Q: What are the two proteins?

A: The target is the molybdopterin synthase sulfur carrier subunit from Sphingobacteriaceae, a small protein that carries sulfur for molybdenum cofactor synthesis. The binder is a nanobody, numbered here sequentially along its chain.
Target sequence: MITLEFFAGLKDYFPAVMSLEEIPNDIGSLRRYLRGQKPLASALLEQCRFAVDDTFIDEDYRPHHGDIVLVIPPSSGG
Starting nanobody sequence: QVQLQESGGGLVQAGGSLRLSCAASGSVRVRGRVGWYRQAPGKQREFVAISILGYEDYAGSVKGRFTISRDNAKNTVYLQMNSLEPEDTAVYYCNVIRSSRYYWGQGTQVTVSA

Q: Where does the nanobody sit, and how is that known?

A: Nothing here has been measured in a laboratory; structures and binding effects alike are computational predictions. In the model, the site joins a greasy strand surface (target F7, I68, L70, I72) to charged residues: E5 on a strand, K11 on a helix, and D53 and D54 in a loop. Binder I50 and I52 in CDR2 cover the greasy part, with I97 from CDR3 on I68. Binder R33 forms a salt bridge with E5, while R31 and R98 pair with D54. The D57 side chain hydrogen-bonds to the backbone of A8, and Y102 hydrogen-bonds to E5.

Q: Take G54F in CDR2 with S99L in CDR3. G54 has no steady target contact, while the backbone of S99 hydrogen-bonds to target D53. What happens?

A: Predicted affinity decreases by a large margin, so the starting design remains the current lead. The model finds no trustworthy placement for F54 or L99, so the contacts cannot say which mutation does the harm. One possible reason is that two bulky greasy side chains replace very small ones, one of them beside a charged aspartate.

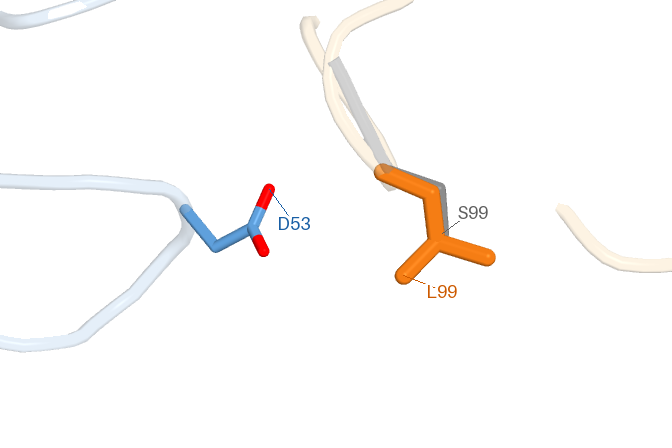
S99L near target D53, with the old side chain in gray, the new one in orange and the target in blue. Dashes in these pictures mark polar contacts in a single prediction; the text goes by what most predictions agree on, which may be fewer bonds.

Q: Next, R33F in CDR1 with L53Y in CDR2. R33 pairs with target E5 and lies against L70; L53 touches D54, T55 and F56. Does aromatic bulk help?

A: This pair is predicted to impair binding severely, and neither mutation is kept. Neither new side chain is placed reliably. R33F removes the positive charge facing E5, which probably matters, but L53Y changes at the same time and its share is unknown.

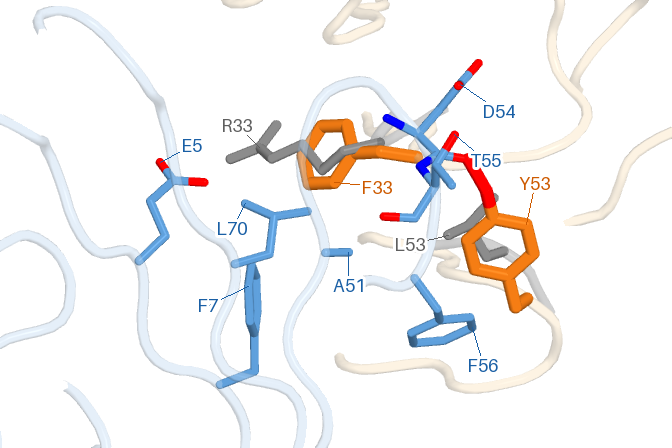
L53Y and R33F, with target residues E5, F7, A51, D54, T55, F56 and L70.

Q: What about E56L in CDR2 with R98S in CDR3? E56 only grazes target G78, but R98 has a salt bridge with D54.

A: Predicted affinity rises clearly, and L56 and S98 are carried forward. That is surprising on contacts alone: S98 gives up the salt bridge and merely brushes D53, L56 has no steady contact, and I52 loses its packing on L70. The visible contacts do not explain the gain. They do suggest that the R98 salt bridge is dispensable in this setting.

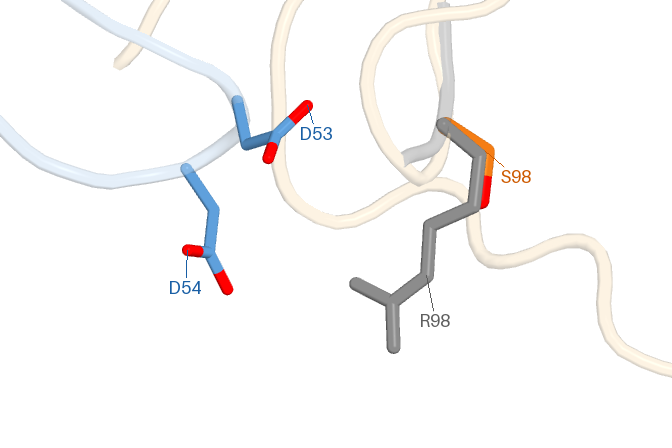
R98S beside target residues D53 and D54.

Q: On that lead, try Y55L in CDR2 with S100F in CDR3. Y55 lies on target I72 and P73, and the S100 backbone hydrogen-bonds to D53.

A: The design is predicted to improve binding, again plainly, and becomes the current lead. L55 now reaches F7, I72 and S75. F100 packs against V52 and D53, though the backbone hydrogen bond is lost. Elsewhere, D57 gains a salt bridge with K11, and I52 regains L70. Added greasy contact may contribute, but the two mutations are not separated.

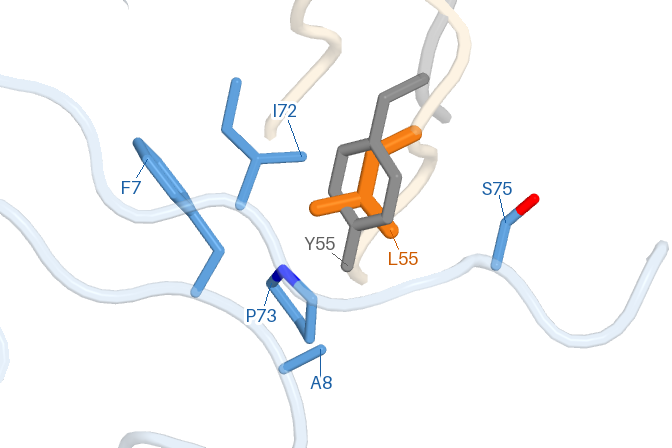
Y55L, shown with target residues F7, A8, I72, P73 and S75.

Q: Now R31F in CDR1 with S99R in CDR3. R31 packs against target D54, and the S99 backbone holds D53. Could an arginine exploit that acidic loop?

A: Predicted affinity falls steeply, so both mutations are dropped. F31 scarcely meets D54, and R99 has only slight contact with D53, without the backbone hydrogen bond. Opposite charge alone evidently does not secure a contact here. Losing that hydrogen bond may be part of the cost, alongside the loss of positive charge at position 31.

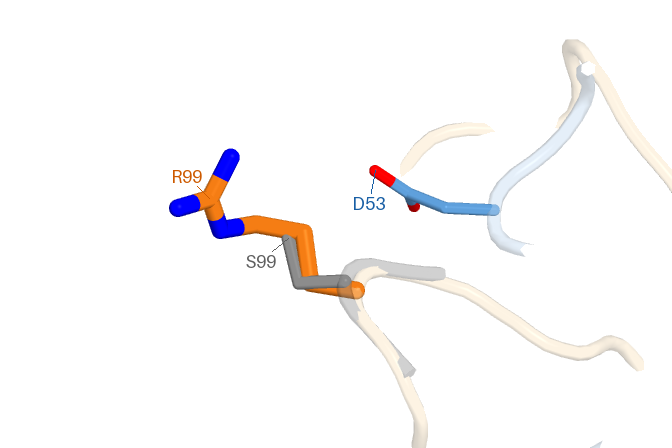
S99R and target residue D53.

Q: Consider I50R in CDR2 and I97R in CDR3. I50 sits on target F7, and I97 on I68.

A: A large drop in predicted affinity follows, and the current lead stands. Neither arginine has a dependable position in the model. The likely reason is polarity: both mutations put a charged side chain where a greasy one had met a greasy target residue. Which one costs more is unresolved.

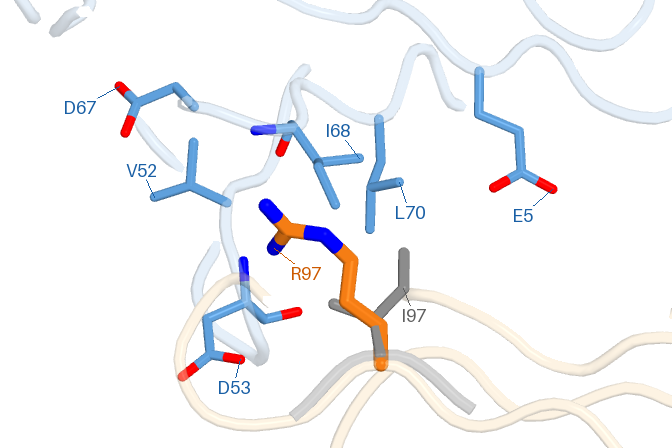
I97R laid onto the earlier design's pose, with target residues E5, V52, D53, D67, I68 and L70.

Q: How about F100L with Y102N, both in CDR3? F100 packs on target V52 and D53; Y102 packs on E5 and I68 and hydrogen-bonds to E5.

A: Binding is predicted to be much weaker, and the lead is unchanged. L100 and N102 both lack a reliable placement. Asparagine is smaller than tyrosine and has no aromatic ring, so it may cover E5 and I68 poorly, but this design cannot separate that from the change at position 100.

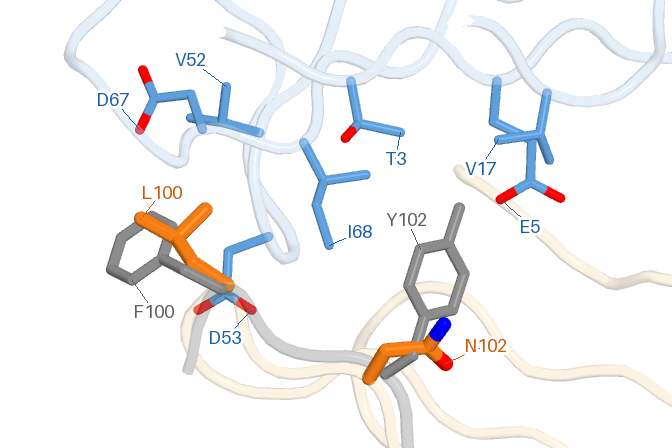
F100L and Y102N laid onto the earlier design's pose, with target residues T3, E5, V17, V52, D53, D67 and I68.

Q: Then keep an aromatic ring with Y102W, alongside S99V. Y102 and the S99 backbone hold the same contacts as before.

A: Predicted affinity decreases sharply here too, and neither mutation is adopted. V99 keeps its backbone hydrogen bond to D53. W102 still packs on E5 and I68 and adds V17, but the hydrogen bond to E5 disappears. That loss is a plausible cause, although S99V could also contribute.

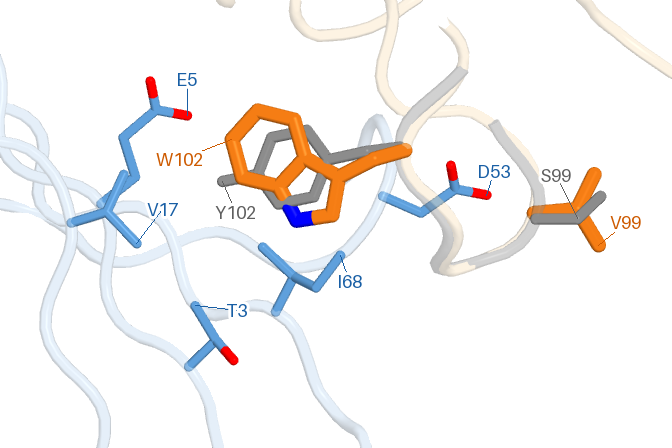
Y102W and S99V, with target residues T3, E5, V17, D53 and I68.

Q: What do R31V in CDR1 and L55M in CDR2 do? R31 rests on target D54, and L55 on F7, I72 and S75.

A: They are predicted to impair binding strongly, so R31 and L55 stay. V31 still touches D54, and M55 holds F7 and I72 while trading S75 for P73. Y102 no longer packs on E5. These modest shifts do not account for so large a fall; the missing positive charge near D54 is one possible factor.

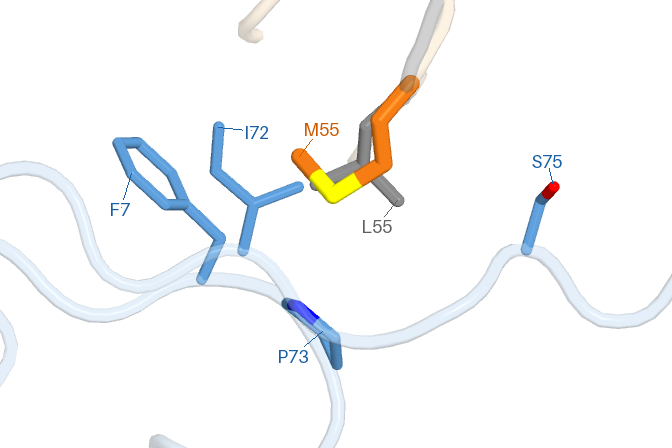
L55M with target residues F7, I72, P73 and S75.

Q: And R31S with L55F, at the same two positions?

A: Predicted affinity falls, though less drastically than with the valine and methionine pair, and the lead holds. S31 makes a hydrogen bond to D54. F55 keeps F7 and I72 but exchanges S75 for P73. R33 loses its packing on F7, and I52 again loses L70. The thinner greasy contact could explain part of the decline, without assigning it to either mutation.

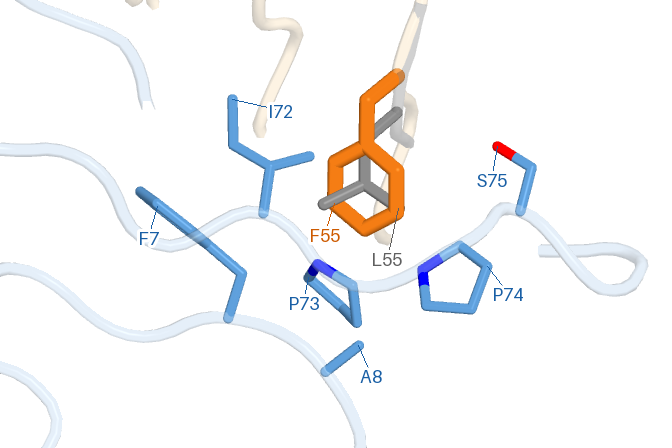
L55F near target residues F7, A8, I72, P73, P74 and S75.

Q: Turn to I97L and S98Y in CDR3. I97 packs on target I68, while S98 just brushes D53.

A: Predicted affinity increases plainly, and L97 and Y98 join the current lead. L97 reaches L70 as well as I68. Y98 still has only marginal contact with D53. F100 gains a backbone hydrogen bond to D53 and packing on D67, but leaves V52. The wider greasy contact at position 97 is a reasonable partial explanation, with Y98's role unclear.

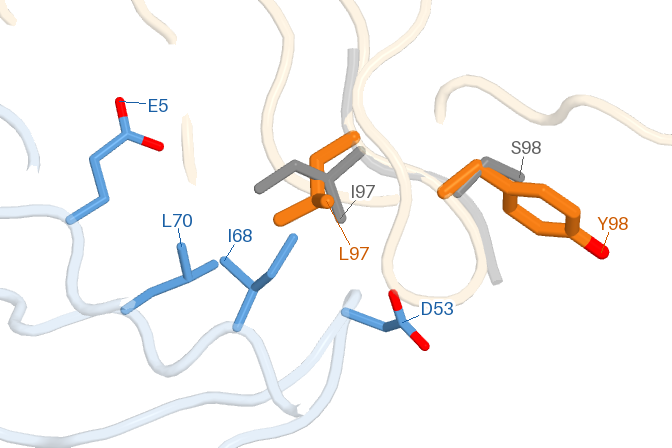
I97L and S98Y, with target residues E5, D53, I68 and L70.

Q: With that lead, does I50T in CDR2 with F100L in CDR3 matter? I50 packs on target F7; F100 has its backbone hydrogen bond to D53 and lies on D67.

A: Predicted affinity is essentially unchanged, so the current lead is retained. T50 still packs on F7, and L100 keeps both contacts of F100. R33 adds packing on E5, and L55 adds P73. Preserved contacts fit the flat result, although opposing effects could also cancel.

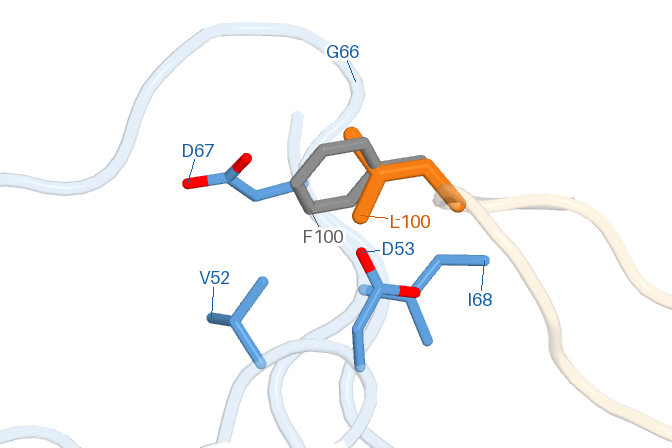
F100L with target residues V52, D53, G66, D67 and I68.

Q: What if CDR2 carries I50L and I52H? I50 covers target F7, and I52 spans F7, L70 and I72.

A: The design is predicted to bind far more weakly, and both isoleucines remain. Neither replacement is placed with confidence. Histidine is more polar than isoleucine and probably suits that greasy patch less well, but I50L may also play a part.

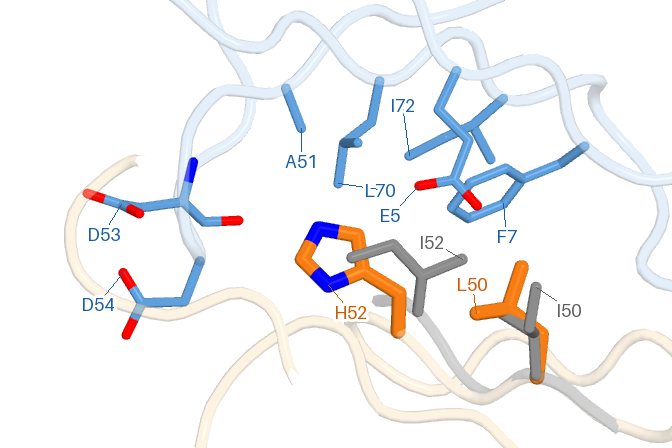
I52H and I50L, with target residues E5, F7, A51, D53, D54, L70 and I72.

Q: In CDR3, try S99G with F100N. Both residues use their backbones to hydrogen-bond to target D53, and F100 also packs on D67.

A: There is no meaningful shift in predicted affinity, and the lead stays put. G99 and N100 preserve the backbone hydrogen bonds. N100 also hydrogen-bonds to D67 and, through its side chain, to the backbone of I68. These extra polar contacts bring no net predicted gain; perhaps they offset the lost aromatic bulk.

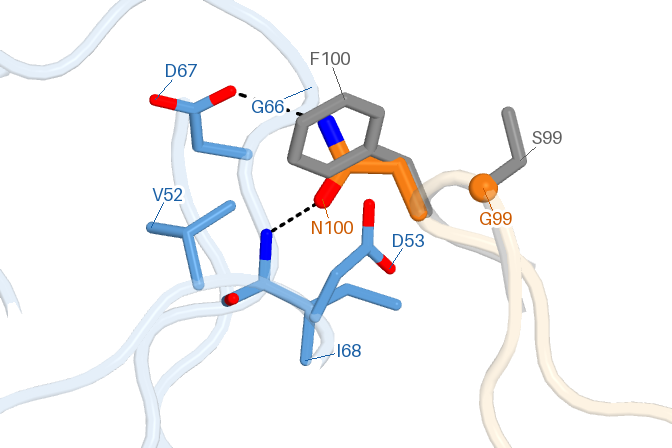
F100N and S99G, with target residues V52, D53, G66, D67 and I68.

Q: Now I52N and D57A, both in CDR2. I52 covers target F7, L70 and I72; D57 hydrogen-bonds to the A8 backbone and forms a salt bridge with K11.

A: Predicted affinity drops heavily, leaving the current lead in place. No credible placement emerges for N52 or A57. The pair swaps a greasy side chain for a polar one and removes the negative charge facing K11. Either loss could hurt, and their shares are not isolated.

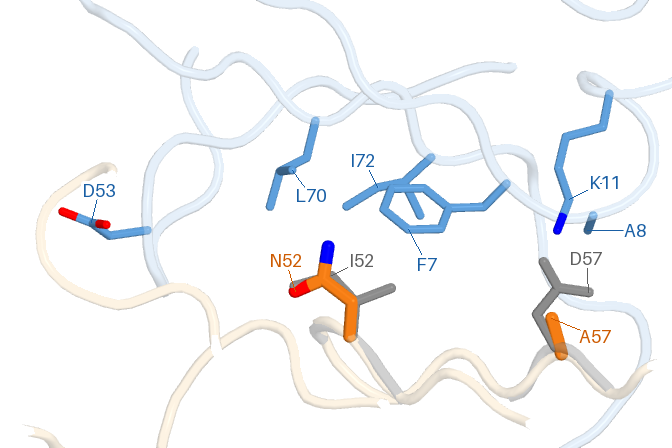
I52N and D57A laid onto the earlier design's pose, with target residues F7, A8, K11, D53, L70 and I72.

Q: Finally, L97I and Y98H in CDR3. L97 packs on target I68 and L70, while Y98 grazes D53.

A: This design is predicted to impair binding, and L97 and Y98 remain. I97 keeps I68 but loses L70, H98 still only skims D53, and Y102 stops packing on E5. Reduced contact with the greasy strand surface may explain some of the decline, but not how much each mutation contributes.

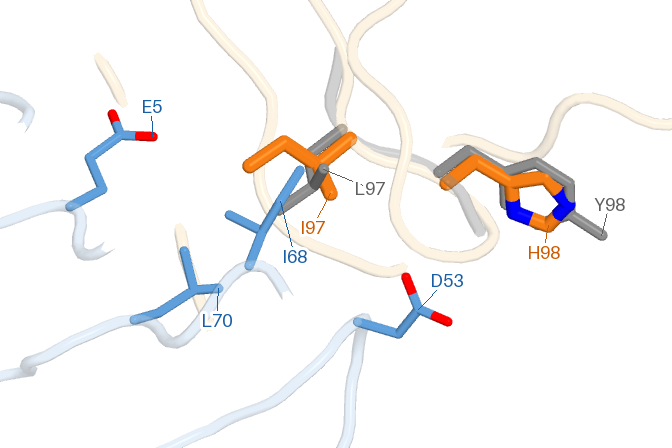
L97I and Y98H near target residues E5, D53, I68 and L70.

Q: Which design is best overall?

A: The one carrying E56L, R98S, Y55L, S100F, I97L and S98Y, whose predicted affinity is far above that of the starting design.
Final nanobody sequence: QVQLQESGGGLVQAGGSLRLSCAASGSVRVRGRVGWYRQAPGKQREFVAISILGLLDYAGSVKGRFTISRDNAKNTVYLQMNSLEPEDTAVYYCNVLYSFRYYWGQGTQVTVSA

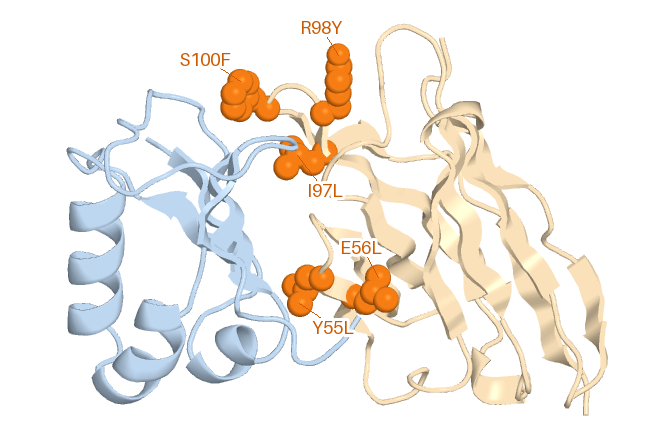
The whole final complex, with the target in pale blue, the binder in pale orange and the side chains that differ from the start as orange spheres.

Q: What does this target want from a binder?

A: The predictions favor a greasy center with well-matched polar contacts around it. I52, L55 and L97 cover target F7, I68, L70 and I72, and polar or charged replacements at 52 and 97 appear only in losing pairs. Position 50 also meets F7, but is less strict: threonine appears in a neutral pair, while arginine and leucine appear in poor ones.

Around that center, the predictions favor keeping R33 opposite E5, D57 opposite A8 and K11, and Y102 for both its ring and its hydrogen bond to E5. Every replacement tried at these positions is in a much weaker design, always with a second mutation. R31 also looks worth keeping, with the same doubt.

Near D53, the backbone contacts of 99 and 100 seem to matter more than a particular side chain. Glycine at 99, and leucine or asparagine at 100, occur in neutral pairs, whereas leucine, arginine and valine at 99 occur in poor ones. The main things to avoid are charge on the greasy strands, loss of the partners for E5 and K11, and the assumption that every salt bridge is essential: R98 gives one up in a design that is predicted to improve.